# A nanobody at the leucine loop of ribosomal protein uS8

One leucine, set in a loop of the bacterial small ribosomal subunit protein uS8, touches all three binding loops (CDRs) of the nanobody studied here. All structures and outcomes below are computed by a model; none is measured.

Target sequence: MSLQDPIADMLTRIRNGGRAEMSQVMIRSSKSCQGVAEVLKDEGYIEDYDVIDDGKQGLIRIKLRYTLAGDPVITELQRVSKPGCRIYRGADELPEVLGGLGVSIISTSKGIMSDKNCRKDNVGGEVICTVS

Starting nanobody: QVQLVESGGGSVQAGGSLRLSCAASGSISSFRIMAWFRQAPGKGREGVAVIYPNKKYGDAVKGRFTISQDNAKNTLYLQMNSLKPEDTAMYYCAAAKEVRGIFGGKLDELMDYWGQGTQVTVSS

This is the structural model for those sequences.
């Protein structure tokens, strides 16, 4: 069984889990989803993640992060590139989120990276999603 | 109504340290963004450090300054180490309760509340 857009599924599960005030959500593992999770962790939007070997494709367990007031840390989570409509941008054309306070997550030849790291390394790629 | 009041500014020799404090009249935990800005004479206001969601620093101060908050004391701090004459500026505390989604905005435009500032002067 395969998903047409595993990243869209991941983002939906994170968004729904936050709205339901869940402590964690389970995502089907893939290199792309792991890369997105790593950027989310590095930028502070999730508490942590780990990969669970279930004898198949594996699972990503994402520990959701909440403010002290109890609201999800993630305010907006937007899928940009889709299987039927891929969006590519050069390093100087990457979307800036909230004046640089948020993040764009980019698939590059160097792996899944934040827009800030893409600009630092002067590399572009496929714009996966934006987060704020 | 929320009021932010900075303190801890002053004069110090290069290489010295200062800790700035920002006392809030409302609960600090209600803010989604907390930040320090500075403005040197004749220059624009620039972001120094921000908490959102993680701590972030401007390149000029990275490794020397540390932003932190104490929710029990309702206070935001800026620990400034290894001070240089170019750190001379008026320092402002700022905060926002909401993150509004307008791409292309500058960090200072996202802030709802500002303190009056505290002067830091670093002599060589």
């Amino acid at each position: 069984m395969s998903l047409q857009d595993p990243i869209a599924d991941m983002l939906t599960r994170i968004r729904n889990g936050g709205r339901a005030e869940m402590s964690q959500v389970m995502i089907r593992s893939s290199k792309s989803c792991q890369g997105v999770a790593e950027v989310l962790k590095d930028e502070g939007y999730i508490e942590d993640y780990d990969v669970i070997d279930d004898g198949k494709q594996g699972l990503i367990r994402i520990k959701l992060r909440y403010t002290l007031a109890g609201d999800p840390v993630i305010t907006e989570l937007q899928r940009v590139s889709k299987p039927g409509c891929r969006i590519y941008r050069g390093a100087d054309e990457l979307p800036e989120v909230l004046g640089g306070l948020g993040v764009s997550i980019i698939s590059t030849s160097k792996g899944i990276m934040s827009d800030k790291n893409c600009r630092k390394d002067n590399v572009g790629g496929e714009v996966i999603c934006t987060v704020s | 109504q929320v009021q932010l009041v900075e303190s801890g500014g002053g004069s110090v020799q290069a290489g010295g340290s200062l800790r700035l404090s920002c006392a809030a009249s409302g609960s600090i935990s209600s803010f989604r963004i907390m930040a320090w800005f500075r403005q040197a004479p004749g220059k624009g206001r620039e972001g120094v450090a921000v908490i959102y969601p993680n701590k972030k620093y401007g390149d000029a101060v990275k490794g020397r300054f540390t932003i932190s908050q104490d929710n029990a004391k309702n206070t935001l701090y800026l620990q400034m180490n290894s001070l240089k004459p170019e750190d001379t500026a008026m320092y402002y505390c700022a905060a926002a309760k909401e993150v509004r989604g307008i791409f292309g905005g500058k960090l200072d435009e996202l802030m709802d509340y500002w303190g009056q500032g505290t002067q830091v002067t670093v002599s060589s």

Numbering is sequential along each chain rather than by an antibody scheme. The leucine is target L101, and binder I33, V50, Y52, L107 and L110 pack against it. Nearby lie target L98 and a patch formed by target G44, Y45 and V73. Substitutions are always in the binder, and each mutant is compared with the working design, the best found so far.

## The leucines and the neighbouring patch

Binder I33 in CDR1 rests on target L101, P53 in CDR2 on target G44, Y45 and V73, and V99 in CDR3 on target L98. What do I33V, P53V and V99P do together?

Result: The mutant ranks higher and becomes the working design. All three positions keep their packing, and the V53 backbone hydrogen-bonds to target R65. Binder N54 switches from target R65 to the E43 backbone, binder K56 bonds to the target G100 backbone, and binder R32 releases target P72. Compact nonpolar side chains seem to suit these surfaces, though no single substitution can be credited.

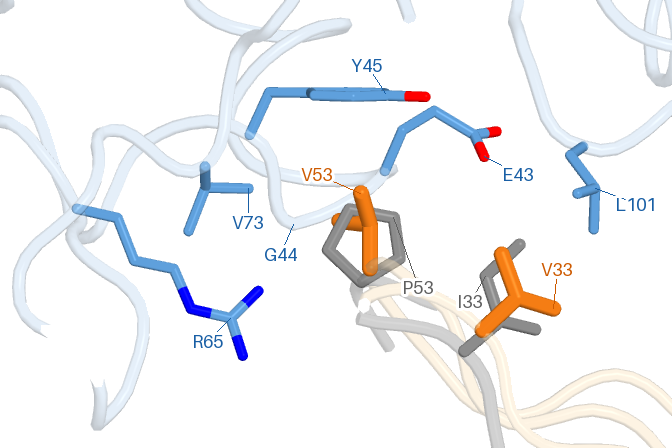
P53V and I33V near target G44, Y45, R65, V73 and L101, with old side chains gray, new ones orange and target residues blue. The close-ups each come from a single predicted structure, whose polar contacts are dashed; a bond that most other predictions lack is treated as absent in the text.

Binder V33 packs on target L101, while binder G101 in CDR3 grazes target L98. How does V33P with G101D fare?

Result: Predicted binding is greatly reduced, and the model finds no reliable pose. Proline may distort CDR1, while aspartate brings charge toward a nonpolar surface.

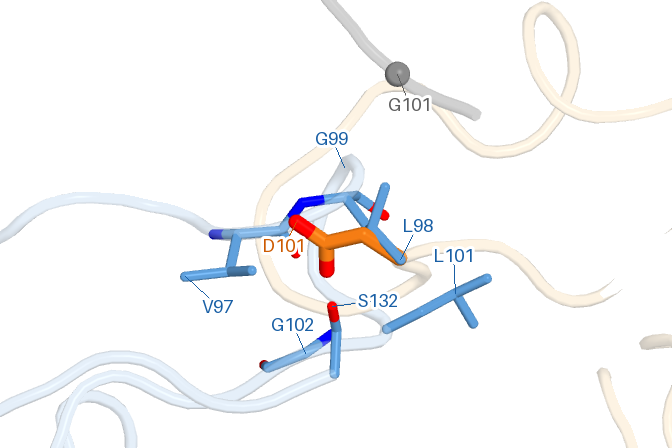
G101D overlaid on the earlier pose, near target V97, L98 and G99.

In CDR2, binder N54 hydrogen-bonds to the target E43 backbone; in CDR3, binder G105 makes a backbone bond with target G99. What follows from N54I and G105A?

Result: Predicted affinity increases, and both substitutions are carried forward. I54 packs on target E43, A105 only brushes target G99, and binder P99 now reaches target L101 as well as L98. The added nonpolar packing may outweigh hydrogen bonds that water can readily replace.

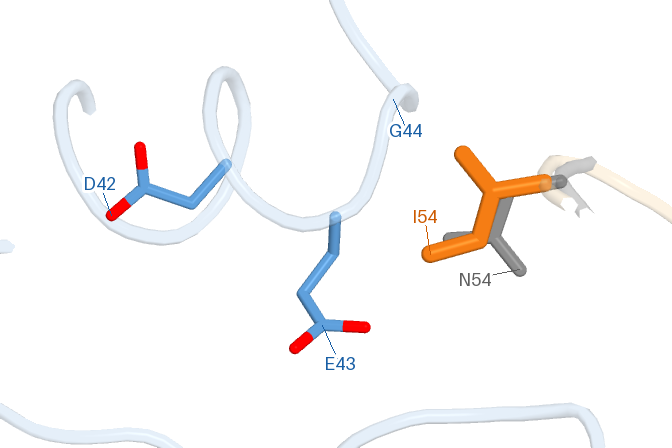
N54I beside target D42, E43 and G44.

## Polar contacts and the CDR2 face

Binder R32 in CDR1 hydrogen-bonds to target T75 and the V73 backbone, and Y52 in CDR2 lies against target L101. What is the effect of R32N with Y52T?

Result: The mutant ranks far lower and has no dependable pose. Both side chains are shorter, so asparagine may fall short of arginine's partners and threonine may leave the leucine uncovered.

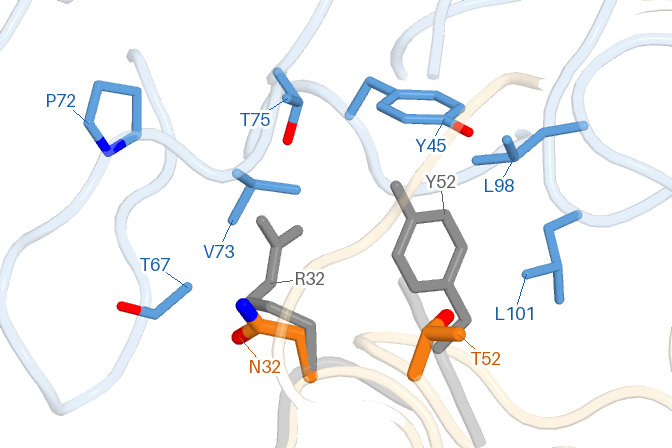
R32N and Y52T overlaid on the earlier pose, near target V73, T75 and L101.

Binder K56 in CDR2 forms a salt bridge with target E43 and bonds to the target G100 backbone. Binder G101 skims target L98, and binder L110 in CDR3 contacts target L98 and L101. How do K56R, G101L and L110H perform?

Result: The combination is predicted to be severely damaging, with no convincing placement on the target. Arginine preserves the charge, so likelier causes are a polar histidine against the leucines or the loss of glycine's flexibility.

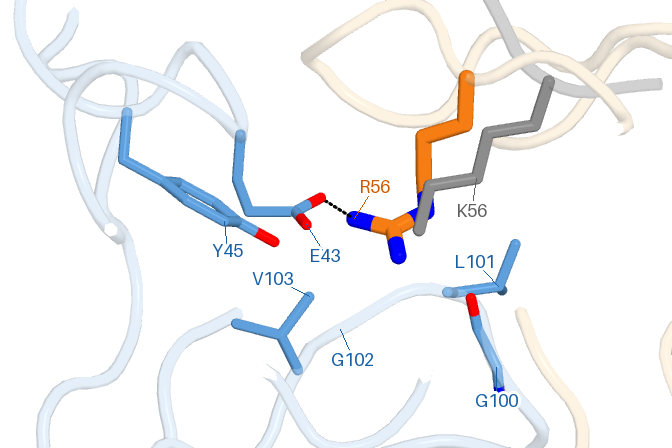
K56R near target E43, Y45 and G100.

Binder V50 and Y52, both in CDR2, press on target L101. What happens with V50P and Y52W?

Result: Predicted affinity decreases sharply. Both still touch target L101, and W52 adds packing on target L98 and S132 and hydrogen bonds to target Y45 and the L101 backbone. Binder F103 picks up target P95, but V53 loses its bond to target R65 and P99 leaves target L101. The larger ring may displace its neighbours, or proline may strain the strand.

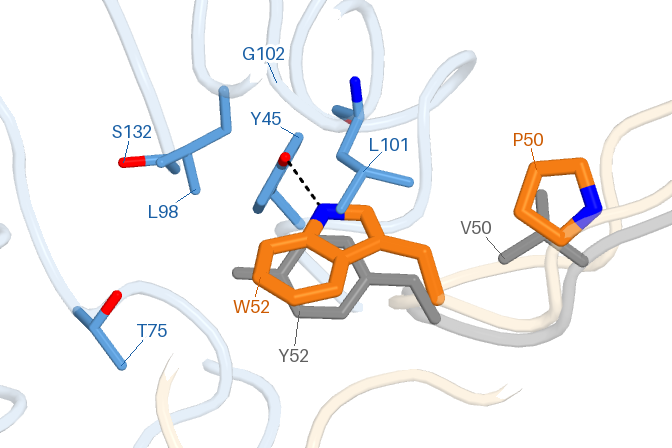
Y52W and V50P with target Y45, L98, L101 and S132.

Binder Y52 and CDR3 residue L107 both meet target L101, and binder I54 sits on target E43. Where do Y52F, I54Y and L107F lead?

Result: This mutant ranks much lower, and its pose is uncertain. New rings at 54 and 107 may crowd the interface, or the tyrosine hydroxyl at 52 may matter; the effects cannot be separated.

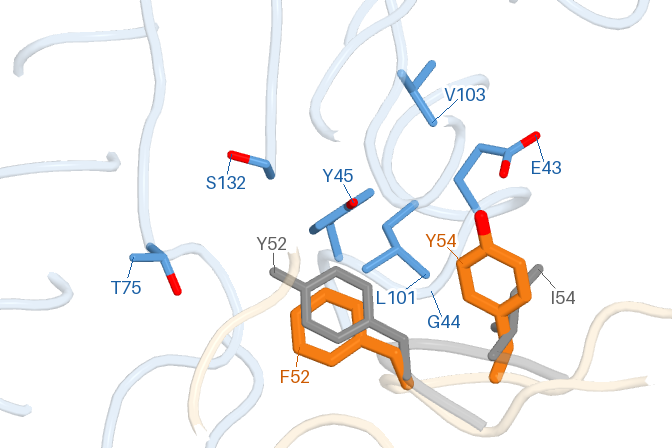
I54Y and Y52F overlaid on the earlier pose, near target E43, Y45 and L101.

Binder V53 covers target G44, Y45 and V73, with a backbone bond to R65, while binder L110 spans target L98 and L101. What do V53S and L110M change?

Result: Predicted binding is strongly reduced. S53 keeps only target V73, packing on it and bonding to its backbone, and M110 keeps only target L98. Binder R32 loses its bonds to target V73 and T75, binder I54 moves from target E43 to Y45, and binder K56 gains target L101 and G102. Serine is probably too small and polar to fill the patch.

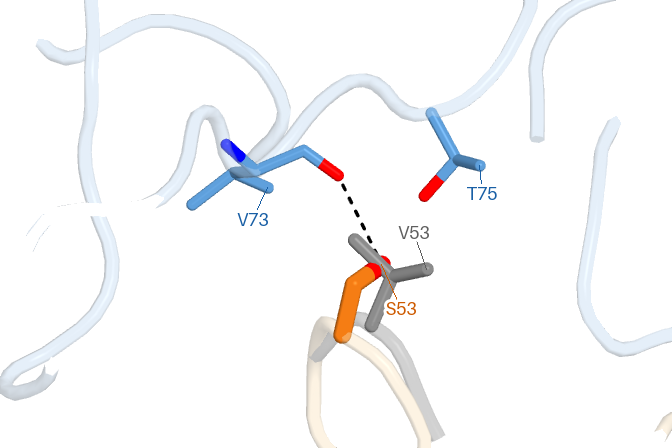
V53S near target V73 and T75, with the old binder overlaid on the new pose.

## CDR2 and CDR3 around target L101

Binder Y52 contacts target L101, and binder P99 contacts target L98 and L101. How does Y52E with P99G compare?

Result: The pair is predicted to be highly damaging, and no pose can be trusted. Glutamate is costly to bury against leucine, and glycine removes both the packing and the stiffness of proline.

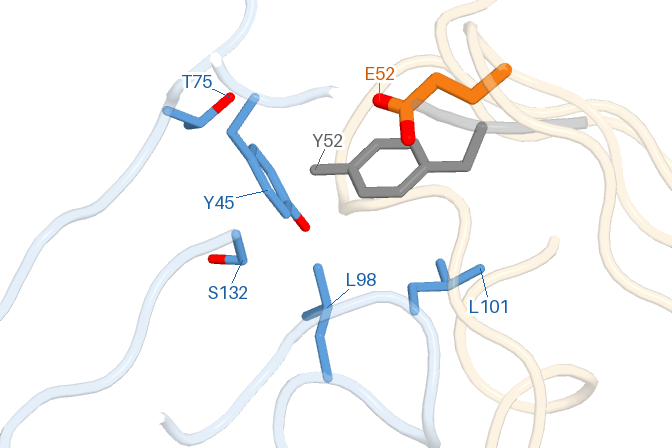
Y52E overlaid on the earlier pose, near target Y45, L98 and L101.

With binder Y52 on target L101 and binder V53 on the patch around target Y45, what comes of Y52K and V53P, which restores the starting proline?

Result: The mutant ranks far lower and docks differently. K52 abandons target L101, bonding to target T75 and S132 and packing on these and L98, while P53 moves to target T67. The charged lysine plausibly favors polar partners, shifting the whole loop.

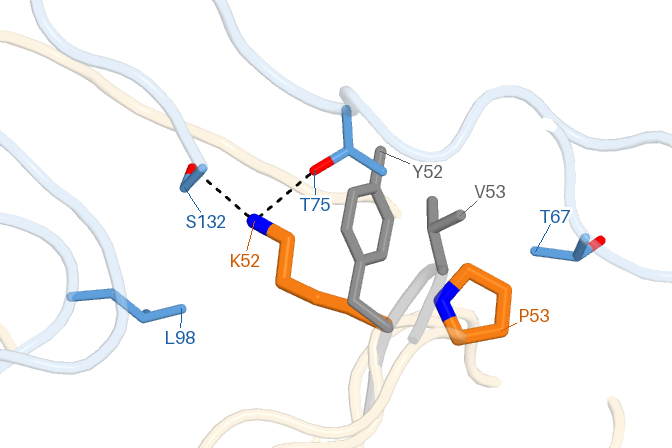
Y52K and V53P near target T67, T75, L98 and S132, with the old binder overlaid on the new pose.

Binder R32 bonds to target V73 and T75, and binder Y52 rests on target L101. What is predicted for R32K with Y52W?

Result: There is a large decrease in predicted affinity. K32 makes no lasting contact, and W52 spreads over target L98, L101 and S132. Binder V53 loses target G44, Y45 and R65, although binder I54 gains target Y45 and binder D59 forms a salt bridge with target K116. Lysine apparently cannot reproduce the bonds of arginine's broad tip, and tryptophan may again unseat V53.

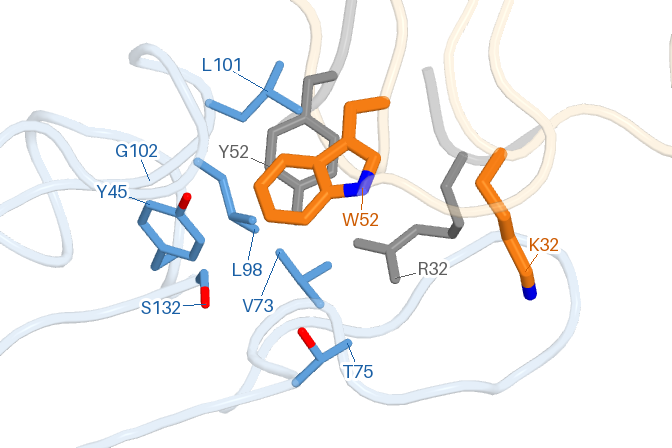
Y52W and R32K with target V73, T75, L98, L101 and S132.

Binder K56 pairs with target E43 and bonds to the target G100 backbone, whereas F103 in CDR3 has no stable partner. How do K56N and F103K fare?

Result: Predicted binding is improved, and this mutant becomes the working design. N56 gives up both interactions and merely brushes target K116, while K103 stays clear of the target. The contacts do not explain the gain, but the salt bridge appears dispensable.

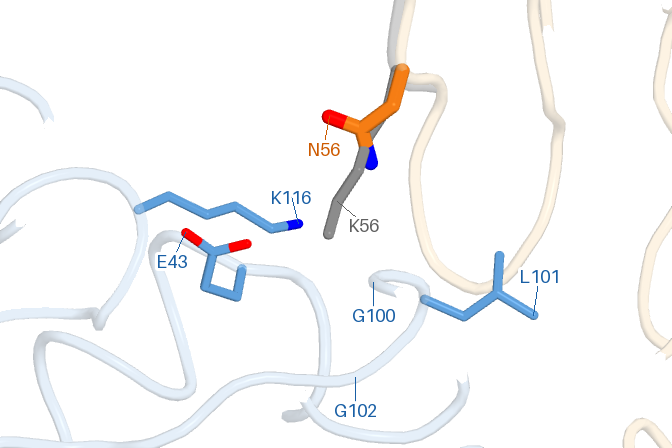
K56N near target E43, G100 and K116.

Binder Y52 packs on target L101, and K106 in CDR3 lightly touches target G99. What do Y52K and K106T do?

Result: Predicted affinity decreases steeply. K52 only skims target T75, L98, L101 and S132, and T106 holds no contact. Binder R32 regains the target P72 backbone, but V53 loses its bond to target R65 and P99 loses target L98. A flexible, charged chain seems a poor substitute for the ring.

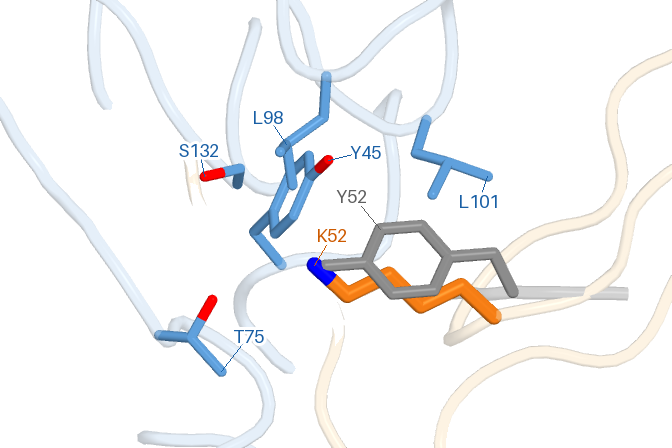
Y52K among target Y45, T75, L98, L101 and S132.

Binder Y52 touches target L101, binder N56 grazes target K116, and binder P99 lies on target L98 and L101. What is the effect of Y52W, N56I and P99I?

Result: The mutant ranks lower. W52 packs on both target leucines and bonds to target Y45 and the L101 backbone, I56 adds packing on target L101, and I99 retains both leucines. The richer contacts do not account for the decline, which may reflect tryptophan's bulk or the loss of proline's rigidity.

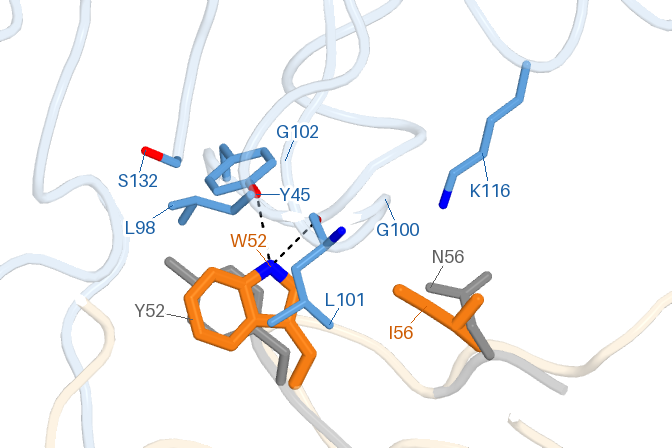
Y52W and N56I with target Y45, L98, L101 and K116.

Binder V50 and Y52 both make nonpolar contact with target L101. How does the design respond to V50R and Y52D?

Result: Predicted binding is drastically reduced, and the model cannot settle on a pose. Burying charged groups against leucine probably strips them of water with little in return.

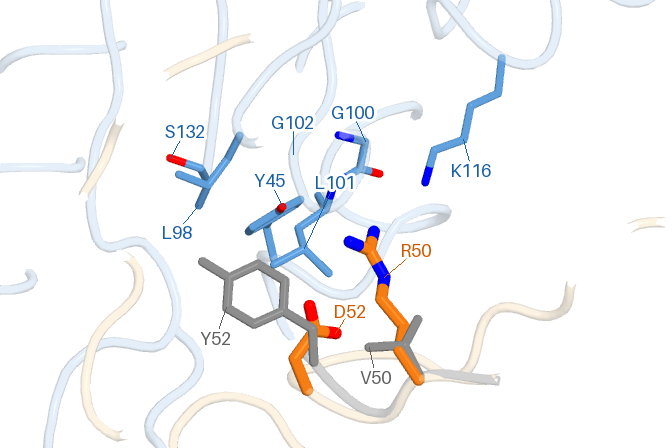
Y52D and V50R overlaid on the earlier pose, near target Y45, L98 and L101.

## CDR3 beside target L98

In CDR3, binder E98 has no persistent contact, P99 packs on target L98 and L101, and G101 brushes target L98. What follows from E98N, P99V and G101D?

Result: These substitutions are predicted to be damaging. N98 remains free, V99 reaches only target L98, and D101 still grazes that leucine. Reduced cover of target L101 may contribute. Because the pose survives G101D here, V33P is the likelier cause of the earlier large drop, although the backgrounds differ.

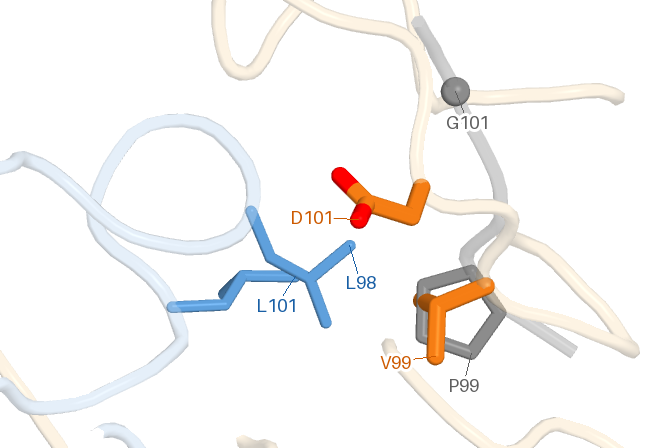
P99V and G101D beside target L98 and L101.

Binder N56, G101 and A105 make glancing contact with target K116, L98 and G99, respectively. How do N56Y, G101F and A105T compare?

Result: The mutant ranks far lower. Y56 packs on target L101 and bonds to its backbone, F101 packs on target V97, and T105 still brushes target G99. Binder Y52 gains target L98, but P99 loses target L101. The added bulk may reshape CDR3, which could depend on a flexible glycine.

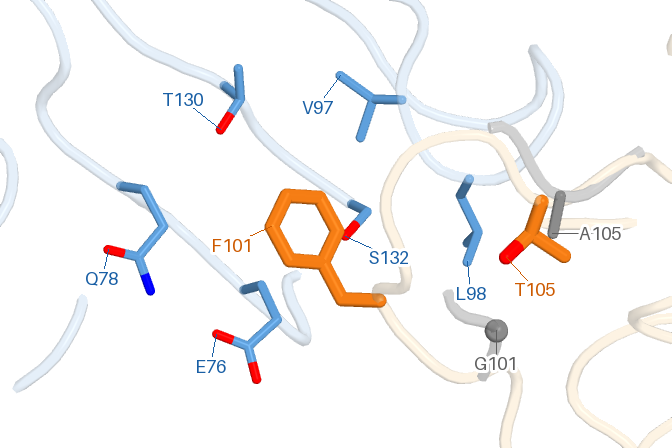
G101F and A105T near target V97 and L98, with the old binder overlaid on the new pose.

## The whole interface

The best design overall carries I33V, P53V, N54I, K56N, V99P, F103K and G105A. It ranks far higher than the starting nanobody, and its interface is predicted with confidence.

Final nanobody: QVQLVESGGGSVQAGGSLRLSCAASGSISSFRVMAWFRQAPGKGREGVAVIYVIKNYGDAVKGRFTISQDNAKNTLYLQMNSLKPEDTAMYYCAAAKEPRGIKGAKLDELMDYWGQGTQVTVSS

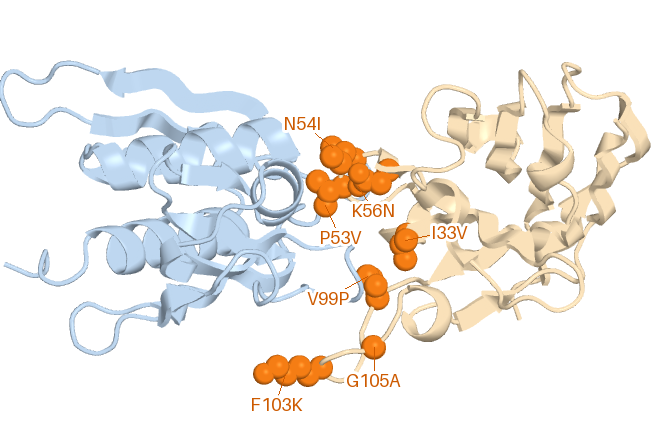
The final complex, with the target pale blue, the binder pale orange and side chains that differ from the start as orange spheres.

## What this target wants from a binder

The predictions favor a close-fitting nonpolar surface around target L101 and L98. Binder V33, V50, Y52 and L107 surround the first, L110 contacts the second, and P99 bridges both. Tyrosine is favored at 52: every mutant that replaces it ranks lower, although each also carries other substitutions.

At the neighbouring patch, the predictions favor valine at binder 53, covering target G44, Y45 and V73 with its backbone bonded to R65, and isoleucine at 54 against target E43. Arginine at binder 32 supplies the long polar reach to target V73 and T75 and packs on T67. A salt bridge from binder 56 appears unnecessary.

The predictions disfavor charged side chains against target L101, proline at binder 33 or 50, serine at 53, and replacing the glycine at binder 101. They also give little reason to add large aromatic rings, whose extra contacts often come with losses elsewhere in the interface.